Antibody binder design against an XRE family transcriptional regulator from Rothia

Target sequence: MAEVEIIRGLSRAGVAKRYGITAGTISHREKHGHPLPEPDIIIGDGKARSSVGWSPAKYPELDLWNQGVQKSGPKPKK

Starting antibody Fv (heavy chain H: and light chain L:, each numbered sequentially; target residues carry no prefix): VH: QVQLQESGPGLVKPSETLSVTCTVSGGSVSDSDYLWGWIRQPPGKGLEWIGSILSNGFAFYNPSLKSRVTISVDTSKNQFSLKLSSVTAADTAVYYCARARLEFSGDVVVPVQLGFGHWGQGTLVTVSS VL: DIQMTQSPSTLSASVGDSVTITCRASQSISSALAWYQQKPGKAPKLLIYKASSLQSGVPSRFSGSGSGTEFTLTISSLQPDDFATYYCQQAYIFPYTFGQGTKLEIK

Co-folded model of the target and the binder:
């Protein structure tokens, strides 16, 4: 019986948590020409909470996106 | 039972916007168990996924179309639509709407897409002067 | 993006034969693969989803197998209705991508 491995990725909130920023910071970057990379997955439980998400395949692009707006290199995680 | 039908103009001039609407009957575009998709096929060629939309309006697009594409859902008319801007002859194709069932685990994780099980008959859109 | 490559591009066979069409993904897609049949002038028809699950209403002579990067569609005891073009499609991550197709022709 074939099964599809569960993809564990990031919601928009998950992206914010990964880089220690807020959802407002993401919106600000987007407004100023630095949008998130294109999402590649759906995340949800089949109810009104389904949204876009980023799989691990997108983590290199997300890392570059976050570094590109900082100008002084990656922020300390803690 | 569920039926999908594309409608739109068969001829579009270069540089203009191609617009196709999918009307759903026997089911609802508001059904969150489904992903609503647009796929195209140039004459004599293979299939290309254009994009898809969830009932709540979140959409996903093929990067190859360089953000020329917009997909929208109109729950009051039980329709979802495709707009493709700045068309060229390369956009001449049969345009299909389709829906794919999503299998959710009950956790907030990535659902499994079970294939596009229902398709419209397709509509040819020719881009020509 | 995940590229899907089908082989062969064209396959000739006779009624009663068994045939196998293969599909290879450029990276693992687990079992998130669908197979479609398409006849001229018609929309694709879903045959197999999740690599090996048979869609309702599809004859049991169609079967799918594989996971990861290598997948097969097998059609046993070919019928006249089976001569068509077959496409695989990965349904793992966006953008969804299709194989280039395999045309199954009558010999």
């Amino acid at each position: 019986m074939a099964e599809v491995e569960i993809i564990r990725g990031l919601s928009r909130a998950g992206v914010a948590k990964r880089y220690g920023i807020t959802a407002g910071t993401i919106s600000h970057r987007e407004k100023h020409g630095h949008p998130l990379p294109e999402p590649d997955i759906i995340i949800g439980d089949g109810k009104a909470r389904s949204s876009v998400g980023w799989s691990p395949a997108k983590y290199p692009e997300l890392d570059l996106w976050n570094q590109g707006v900082q100008k002084s290199g990656p922020k300390p995680k803690k | 039972q569920v039926q999908l039908q594309e409608s739109g103009p068969g001829l579009v001039k270069p540089s203009e916007t191609l617009s196709v609407t999918c009307t759903v009957s026997g089911g609802s575009v508001s059904d969150s168990d489904y992903l609503w998709g647009w796929i195209r096929q140039p004459p004599g060629k293979g299939l290309e996924w254009i994009g898809s939309i969830l009932s709540n309006g979140f959409a996903f697009y093929n990067p190859s179309l360089k953000s020329r594409v917009t997909i929208s859902v109109d729950t009051s008319k039980n329709q979802f639509s495709l707009k493709l801007s700045s068309v060229t002859a390369a956009d001449t194709a049969v345009y299909y709407c389709a829906r794919a069932r999503l299998e959710f685990s009950g956790d907030v994780v990535v659902p499994v897409q079970l294939g596009f099980g229902h398709w419209g008959q397709g509509t040819l859109v020719t881009v020509s002067s | 993006d995940i590229q899907m490559t089908q082989s062969p591009s064209t396959l000739s066979a006779s009624v009663g034969d068994s045939v196998t069409i293969t599909c290879r993904a450029s990276q693992s897609i687990s079992s998130a693969l669908a197979w479609y049949q398409q006849k001229p002038g018609k929309a694709p028809k879903l045959l197999i989803y999740k690599a090996s699950s048979l869609q309702s209403g599809v004859p049991s002579r169609f079967s799918g197998s594989g996971s990861g990067t290598e997948f097969t569609l097998t059609i046993s005891s070919l019928q006249p209705d089976d001569f068509a073009t077959y496409y695989c499609q990965q349904a793992y991550i966006f953008p969804y991508t299709f194989g280039q197709g395999t045309k199954l022709e009558i010999k």

All structures and binding effects described here were inferred by computation rather than observed in experiments.

Candidate 1. With H:F58->Y and H:S105->Q, the antibody was predicted to bind about as well as the starting design. In CDR-H2, tyrosine lay against S51 and V52 just as phenylalanine had. In CDR-H3, H:S105 had no stable contact, whereas the longer glutamine hydrogen-bonded to the backbone of V4. That bond brought no evident net gain, and neither mutation was kept.

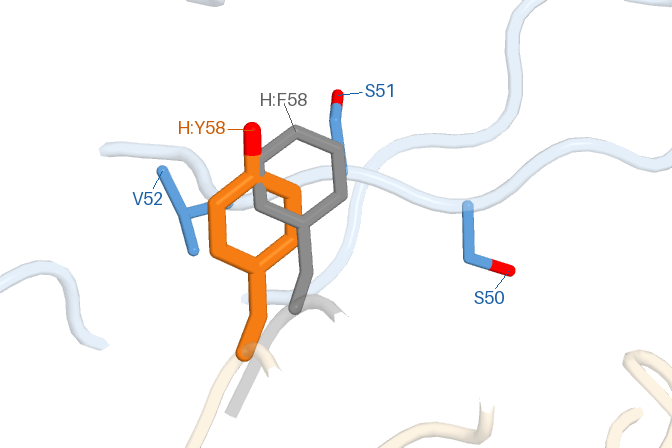
H:F58->Y beside S50, S51 and V52, with the old side chain in gray, the new one in orange and target residues in blue. Throughout, dashed lines are the polar contacts of just the one model drawn; the text goes by what most predictions agree on, which may be fewer bonds.

Candidate 2. The combination of H:N56->L, H:F58->N and L:S30->Y was predicted to bind worse than the starting design. H:N56 had hydrogen-bonded to the backbone of S50, which a leucine side chain cannot do, and asparagine at H:58 offered no ring to cover S51 and V52. In CDR-L1, tyrosine replaced a small serine that touched E5 and bonded to its backbone. No reliable pose emerged, so any of these changes could have been responsible.

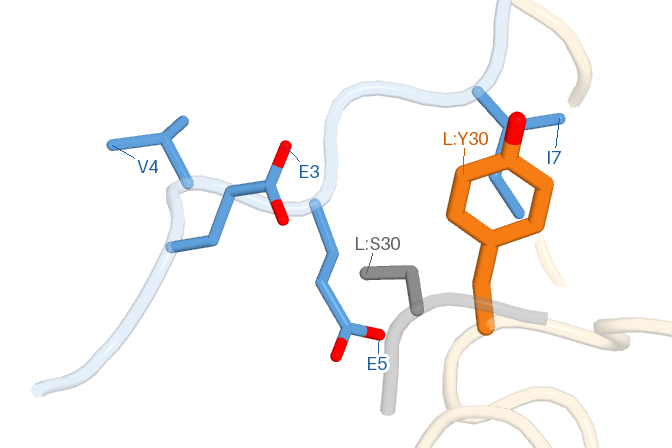
L:S30->Y near E3, V4, E5 and I7.

Candidate 3. Pairing H:G106->Y with L:S30->A also gave worse predicted binding than the start. H:G106 had only grazed D45, but glycine allows backbone angles that CDR-H3 may have needed. Alanine at L:30 lacked the hydroxyl for a bond to E5. Both explanations remained tentative because the complex could not be modelled with confidence.

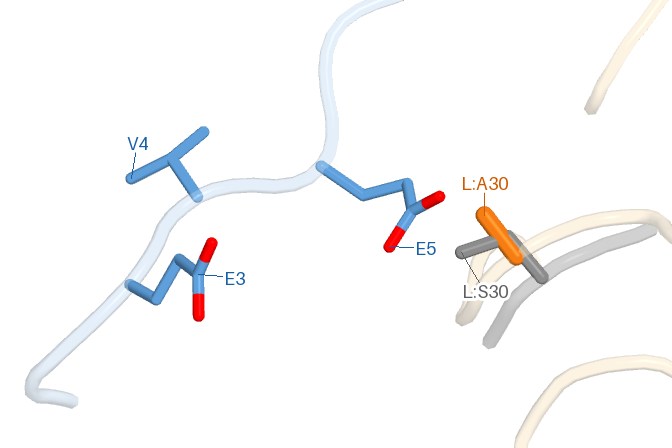
L:S30->A near E3, V4 and E5.

Candidate 4. H:N56->D and H:F60->N together were predicted to bind far worse than the starting design. The H:F60 ring in CDR-H2 had rested on a hydrophobic patch formed by P39, I41, I42 and V52, which a small polar asparagine would cover poorly. Aspartate at H:56 also lacked the amide that could donate a hydrogen bond to the S50 backbone. The resulting pose was too uncertain to show which loss mattered more.

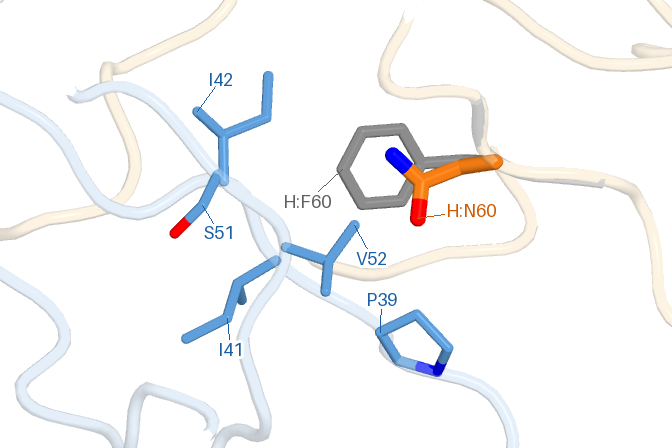
H:F60->N, overlaid on the earlier design's pose, with P39, I41, I42, S51 and V52.

Candidate 5. Predicted binding was worse than the start with L:A32->E and L:K50->L. Both original residues, in CDR-L1 and CDR-L2 respectively, had touched V4. Glutamate may have put too much bulk and charge beside that nonpolar side chain, while leucine gave up the reach and charge of lysine. The model offered no dependable placement to check either idea.

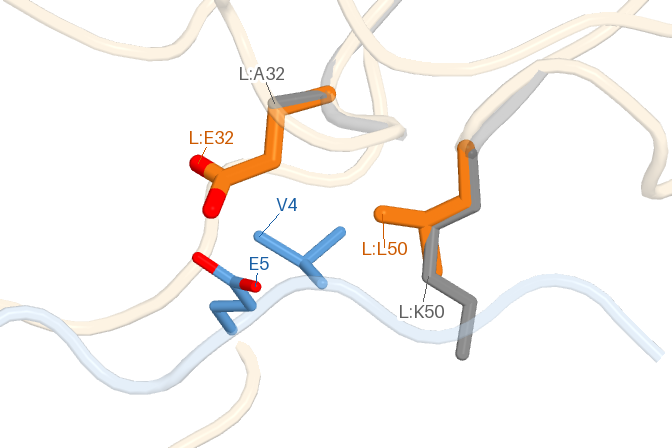
L:A32->E and L:K50->L, overlaid on the earlier design's pose, with V4 and E5.

Candidate 6. A variant carrying H:L35->G, H:F60->M and L:F94->W was predicted to bind worse than the starting design. H:L35 in CDR-H1 had only brushed I42, but L:F94 in CDR-L3 had lain along D40, I41 and I42 and shared a backbone hydrogen bond with D40. Tryptophan may have been too large there, and methionine, although hydrophobic, lacked the flat face of H:F60. The new contacts could not be established.

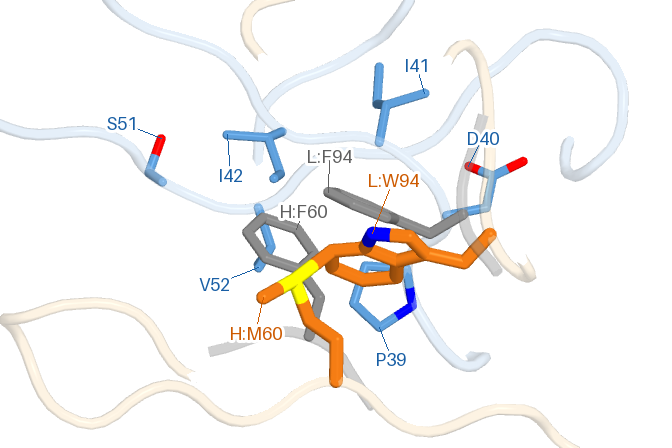
L:F94->W and H:F60->M with P39, D40, I41, I42, S51 and V52.

Candidate 7. The mutations H:S32->L, H:L54->P and H:V112->L led to worse predicted binding than the start. H:S32 in CDR-H1 had been at the fringe of G46, H:L54 in CDR-H2 against I42, and H:V112 in CDR-H3 against V4. Proline could have distorted CDR-H2, and the two leucines could have crowded their sites, but no trustworthy pose was available to tell.

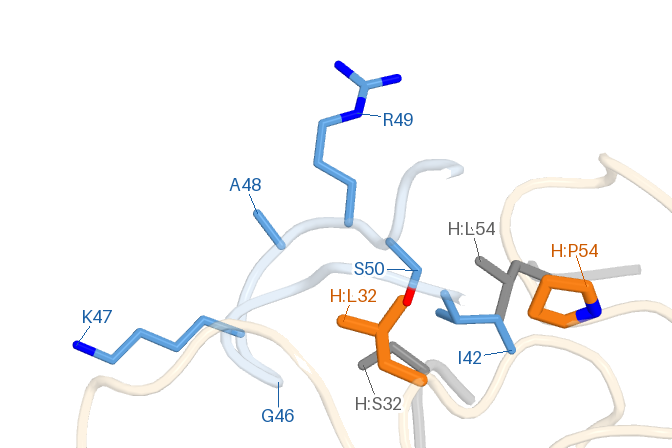
H:S32->L and H:L54->P with I42 and the stretch from G46 to S50.

Candidate 8. With H:L54->F, H:F60->S and L:F94->N, the design was predicted to bind far worse than the start. All three original residues had contacted I42. Two aromatic rings gave way to small polar groups, probably leaving that hydrophobic surface poorly covered despite the new ring at H:54. The binding geometry again went unresolved, and the starting antibody remained the best design so far.

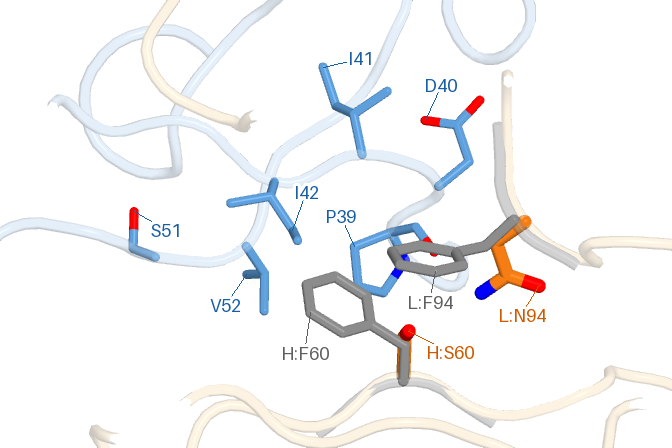
L:F94->N and H:F60->S, overlaid on the earlier design's pose, with P39, D40, I41, I42, S51 and V52.

Candidate 9. Combining H:A59->L, H:P111->F and H:V112->L was predicted to make binding worse than in the starting design. H:A59 in CDR-H2 had no persistent contact, while H:P111 and H:V112 in CDR-H3 had met I42 and V4. Each replacement added bulk, which might have kept the loop from approaching the target closely. Without a settled pose, this was only conjecture.

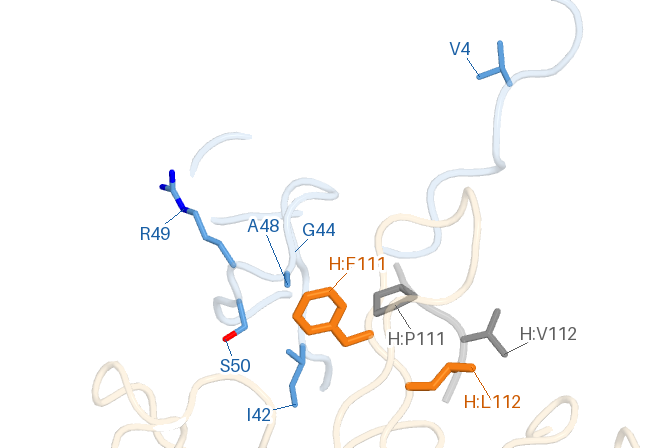
H:P111->F and H:V112->L with V4, I42, G44, A48, R49 and S50.

Candidate 10. H:F58->Y together with H:V109->D was predicted to bind far better than the starting design, and the pair was carried forward as the best design so far. The pose shifted, placing H:Y58 against P39 and V52 rather than S51 and V52. In CDR-H3, H:V109 had touched I6 and shared a backbone hydrogen bond with G44. Aspartate kept that bond, added another backbone bond with G9 and leaned on I43. Nearby, H:V108 gained a backbone bond to R8, H:V110 reached I6 and H:F104 reached S50. Three contacts were lost: H:L54 with I42, H:N56 with S50 and H:F60 with I41. CDR-H3 thus seemed to engage both the I6 to G9 loop and the I43 to G44 segment more fully. Candidate 1 had included H:F58->Y without benefit, which hinted at a role for the aspartate, but neither mutation was tested alone. Because the new bonds involved backbone atoms, they did not explain what the negative charge contributed.

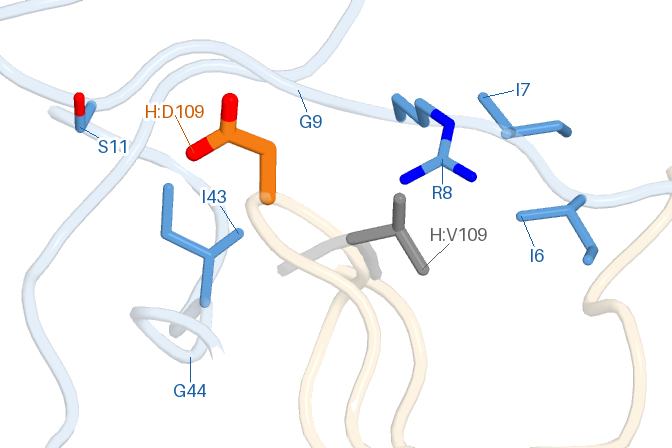
H:V109->D with I6, I7, R8, G9, S11, I43 and G44.

Candidate 11. Adding H:S105->Q, H:V108->T and H:P111->A to candidate 10 gave better predicted binding, and this became the best design so far. The pose moved again. H:P111 had been resting on I43, whereas alanine lay against I42 and formed a backbone hydrogen bond with it, as H:V112 lost its own. Unlike proline, alanine has a backbone NH, which plausibly suited pairing with the target's D40 to I43 strand. H:Q105 went from no stable contact as serine to lightly touching V4 and I6, and H:T108 gave up the bond to R8 and only skimmed I43. Elsewhere, H:S32 gained a backbone bond to S50, H:L54 returned to I42 and H:D109 settled against G44, while the H:D109 bond to G9 and the H:V110 contact with I6 disappeared. The gain could not be assigned to any one mutation.

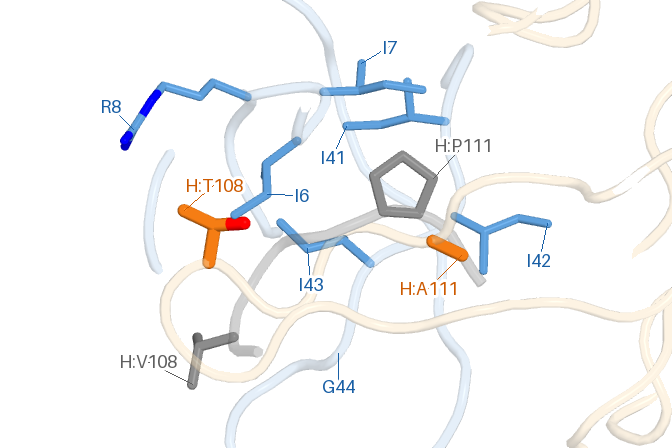
H:P111->A and H:V108->T with I6, I7, R8, I41, I42, I43 and G44.

Candidate 12. H:T108->I, H:V110->L and L:Y92->W were predicted to bind far worse than candidate 11. H:V110 had fitted among I7, R8, I41 and I43, but leucine retained only I7 and I41, suggesting that shape mattered more there than size. H:I108 moved from the edge of I43 to G46, and H:D109 no longer rested on G44. In CDR-L3, tryptophan touched I7 as tyrosine had. A new bond from H:S32 to the A48 backbone evidently did not compensate.

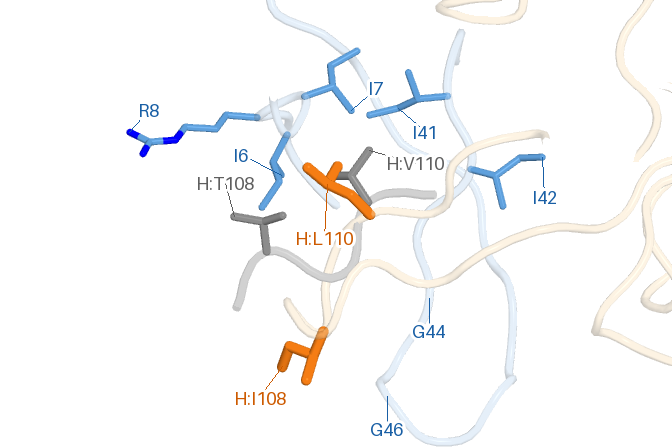
H:V110->L and H:T108->I with I6, I7, R8, I41, I42, G44 and G46.

Candidate 13. With H:F60->Q and L:Y92->F, predicted binding was far worse than for candidate 11. H:F60 had covered P39, I42 and V52, whereas glutamine made only a glancing contact with V52. Phenylalanine at L:92 preserved the I7 contact. L:S30 gained a bond to the E5 backbone and L:S31 touched V4, but H:V110 lost R8. Uncovering the hydrophobic patch seemed the likeliest cause, in keeping with candidates 4 and 8, although a cost from removing the L:Y92 hydroxyl could not be excluded.

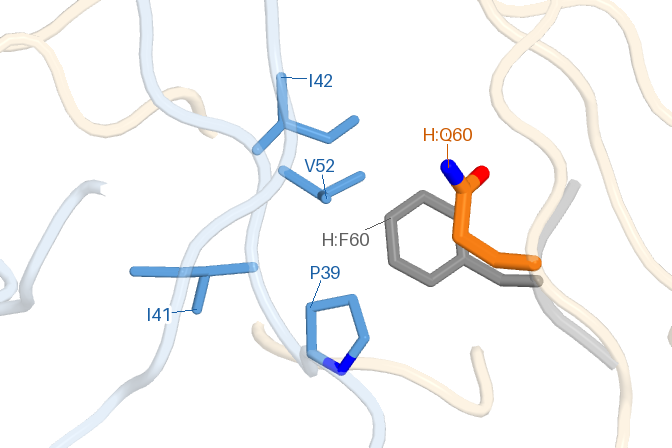
H:F60->Q with P39, I41, I42 and V52.

Candidate 14. The pair H:Q105->S and H:D109->P was predicted to bind worse than candidate 11. Serine lost the faint contacts with V4 and I6. Proline kept the backbone bond with G44 but no longer lay against that residue, and neighboring H:V110 lost R8 and I43. H:S32 also exchanged its S50 bond for one to A48. The rigid proline may have pulled this part of CDR-H3 out of its close fit.

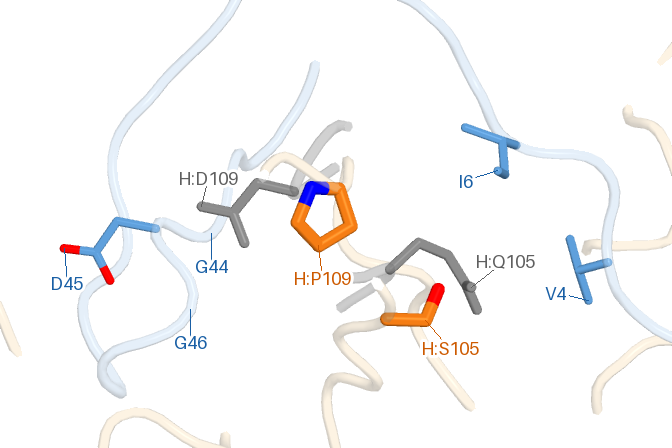
H:D109->P and H:Q105->S with V4, I6, G44, D45 and G46.

Candidate 15. H:Q105->I combined with H:V110->I was predicted to bind worse than candidate 11. H:I105 made firmer contact with I6 than glutamine had, and H:D109 shifted its packing from G44 to I6. H:I110 held on to I7, R8 and I41 but lost I43, as leucine had in candidate 12. The extra hydrophobic contact at I6 apparently did not offset a looser fit along I43 and G44.

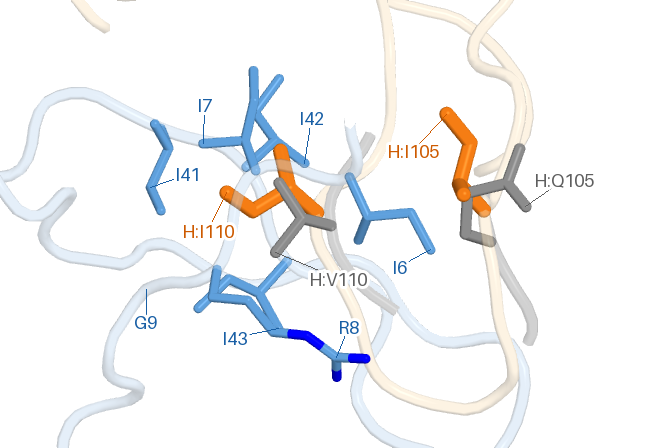
H:V110->I and H:Q105->I with I6, I7, R8, G9, I41, I42 and I43.

Candidate 11 was the best design overall, carrying H:F58->Y, H:S105->Q, H:V108->T, H:V109->D and H:P111->A. It was predicted to bind far better than the start, with moderate confidence in its modelled interface.

Final sequence: VH: QVQLQESGPGLVKPSETLSVTCTVSGGSVSDSDYLWGWIRQPPGKGLEWIGSILSNGYAFYNPSLKSRVTISVDTSKNQFSLKLSSVTAADTAVYYCARARLEFQGDTDVAVQLGFGHWGQGTLVTVSS VL: DIQMTQSPSTLSASVGDSVTITCRASQSISSALAWYQQKPGKAPKLLIYKASSLQSGVPSRFSGSGSGTEFTLTISSLQPDDFATYYCQQAYIFPYTFGQGTKLEIK

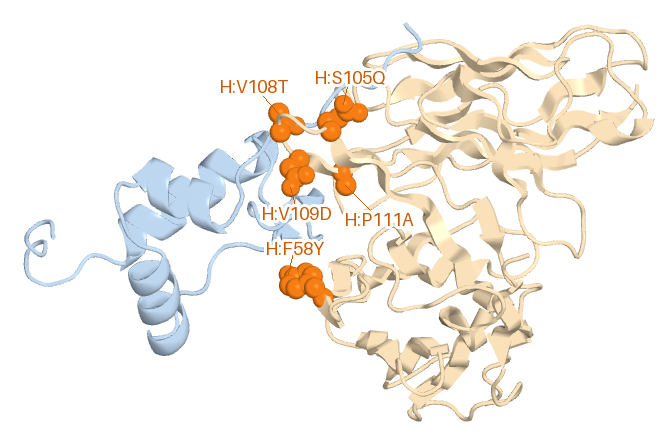
The whole final complex, with the target in pale blue, the binder in pale orange and side chains that differ from the start as orange spheres.

For this target, the predictions favored backbone pairing along D40 to G44, supplied by L:F94 at D40, H:A111 at I42 and H:D109 at G44. Hydrophobic side chains surrounded those bonds. I42 was central, covered by H:L35, H:L54, H:F60, H:L102, H:F104, H:A111 and L:F94. The aromatic rings of H:Y58 and H:F60 lay over P39 and V52, L:I93 met D40 and I41, and L:Y92 met I7. At the edges, H:S32 and H:N56 hydrogen-bonded to S50, and the framework residue H:K66 formed a salt bridge with E38.

Within CDR-H3, the favored arrangement was aspartate at H:109, a compact valine at H:110 between I7, R8, I41 and I43, and a small residue with a free backbone NH at H:111. The predictions argued most strongly against polar replacements for H:F60. They also discouraged larger side chains at H:110 to H:112, proline at H:54 or H:109, and replacing L:Y92 or L:F94. Every candidate changed several residues at once, so these preferences remained inferences from combinations.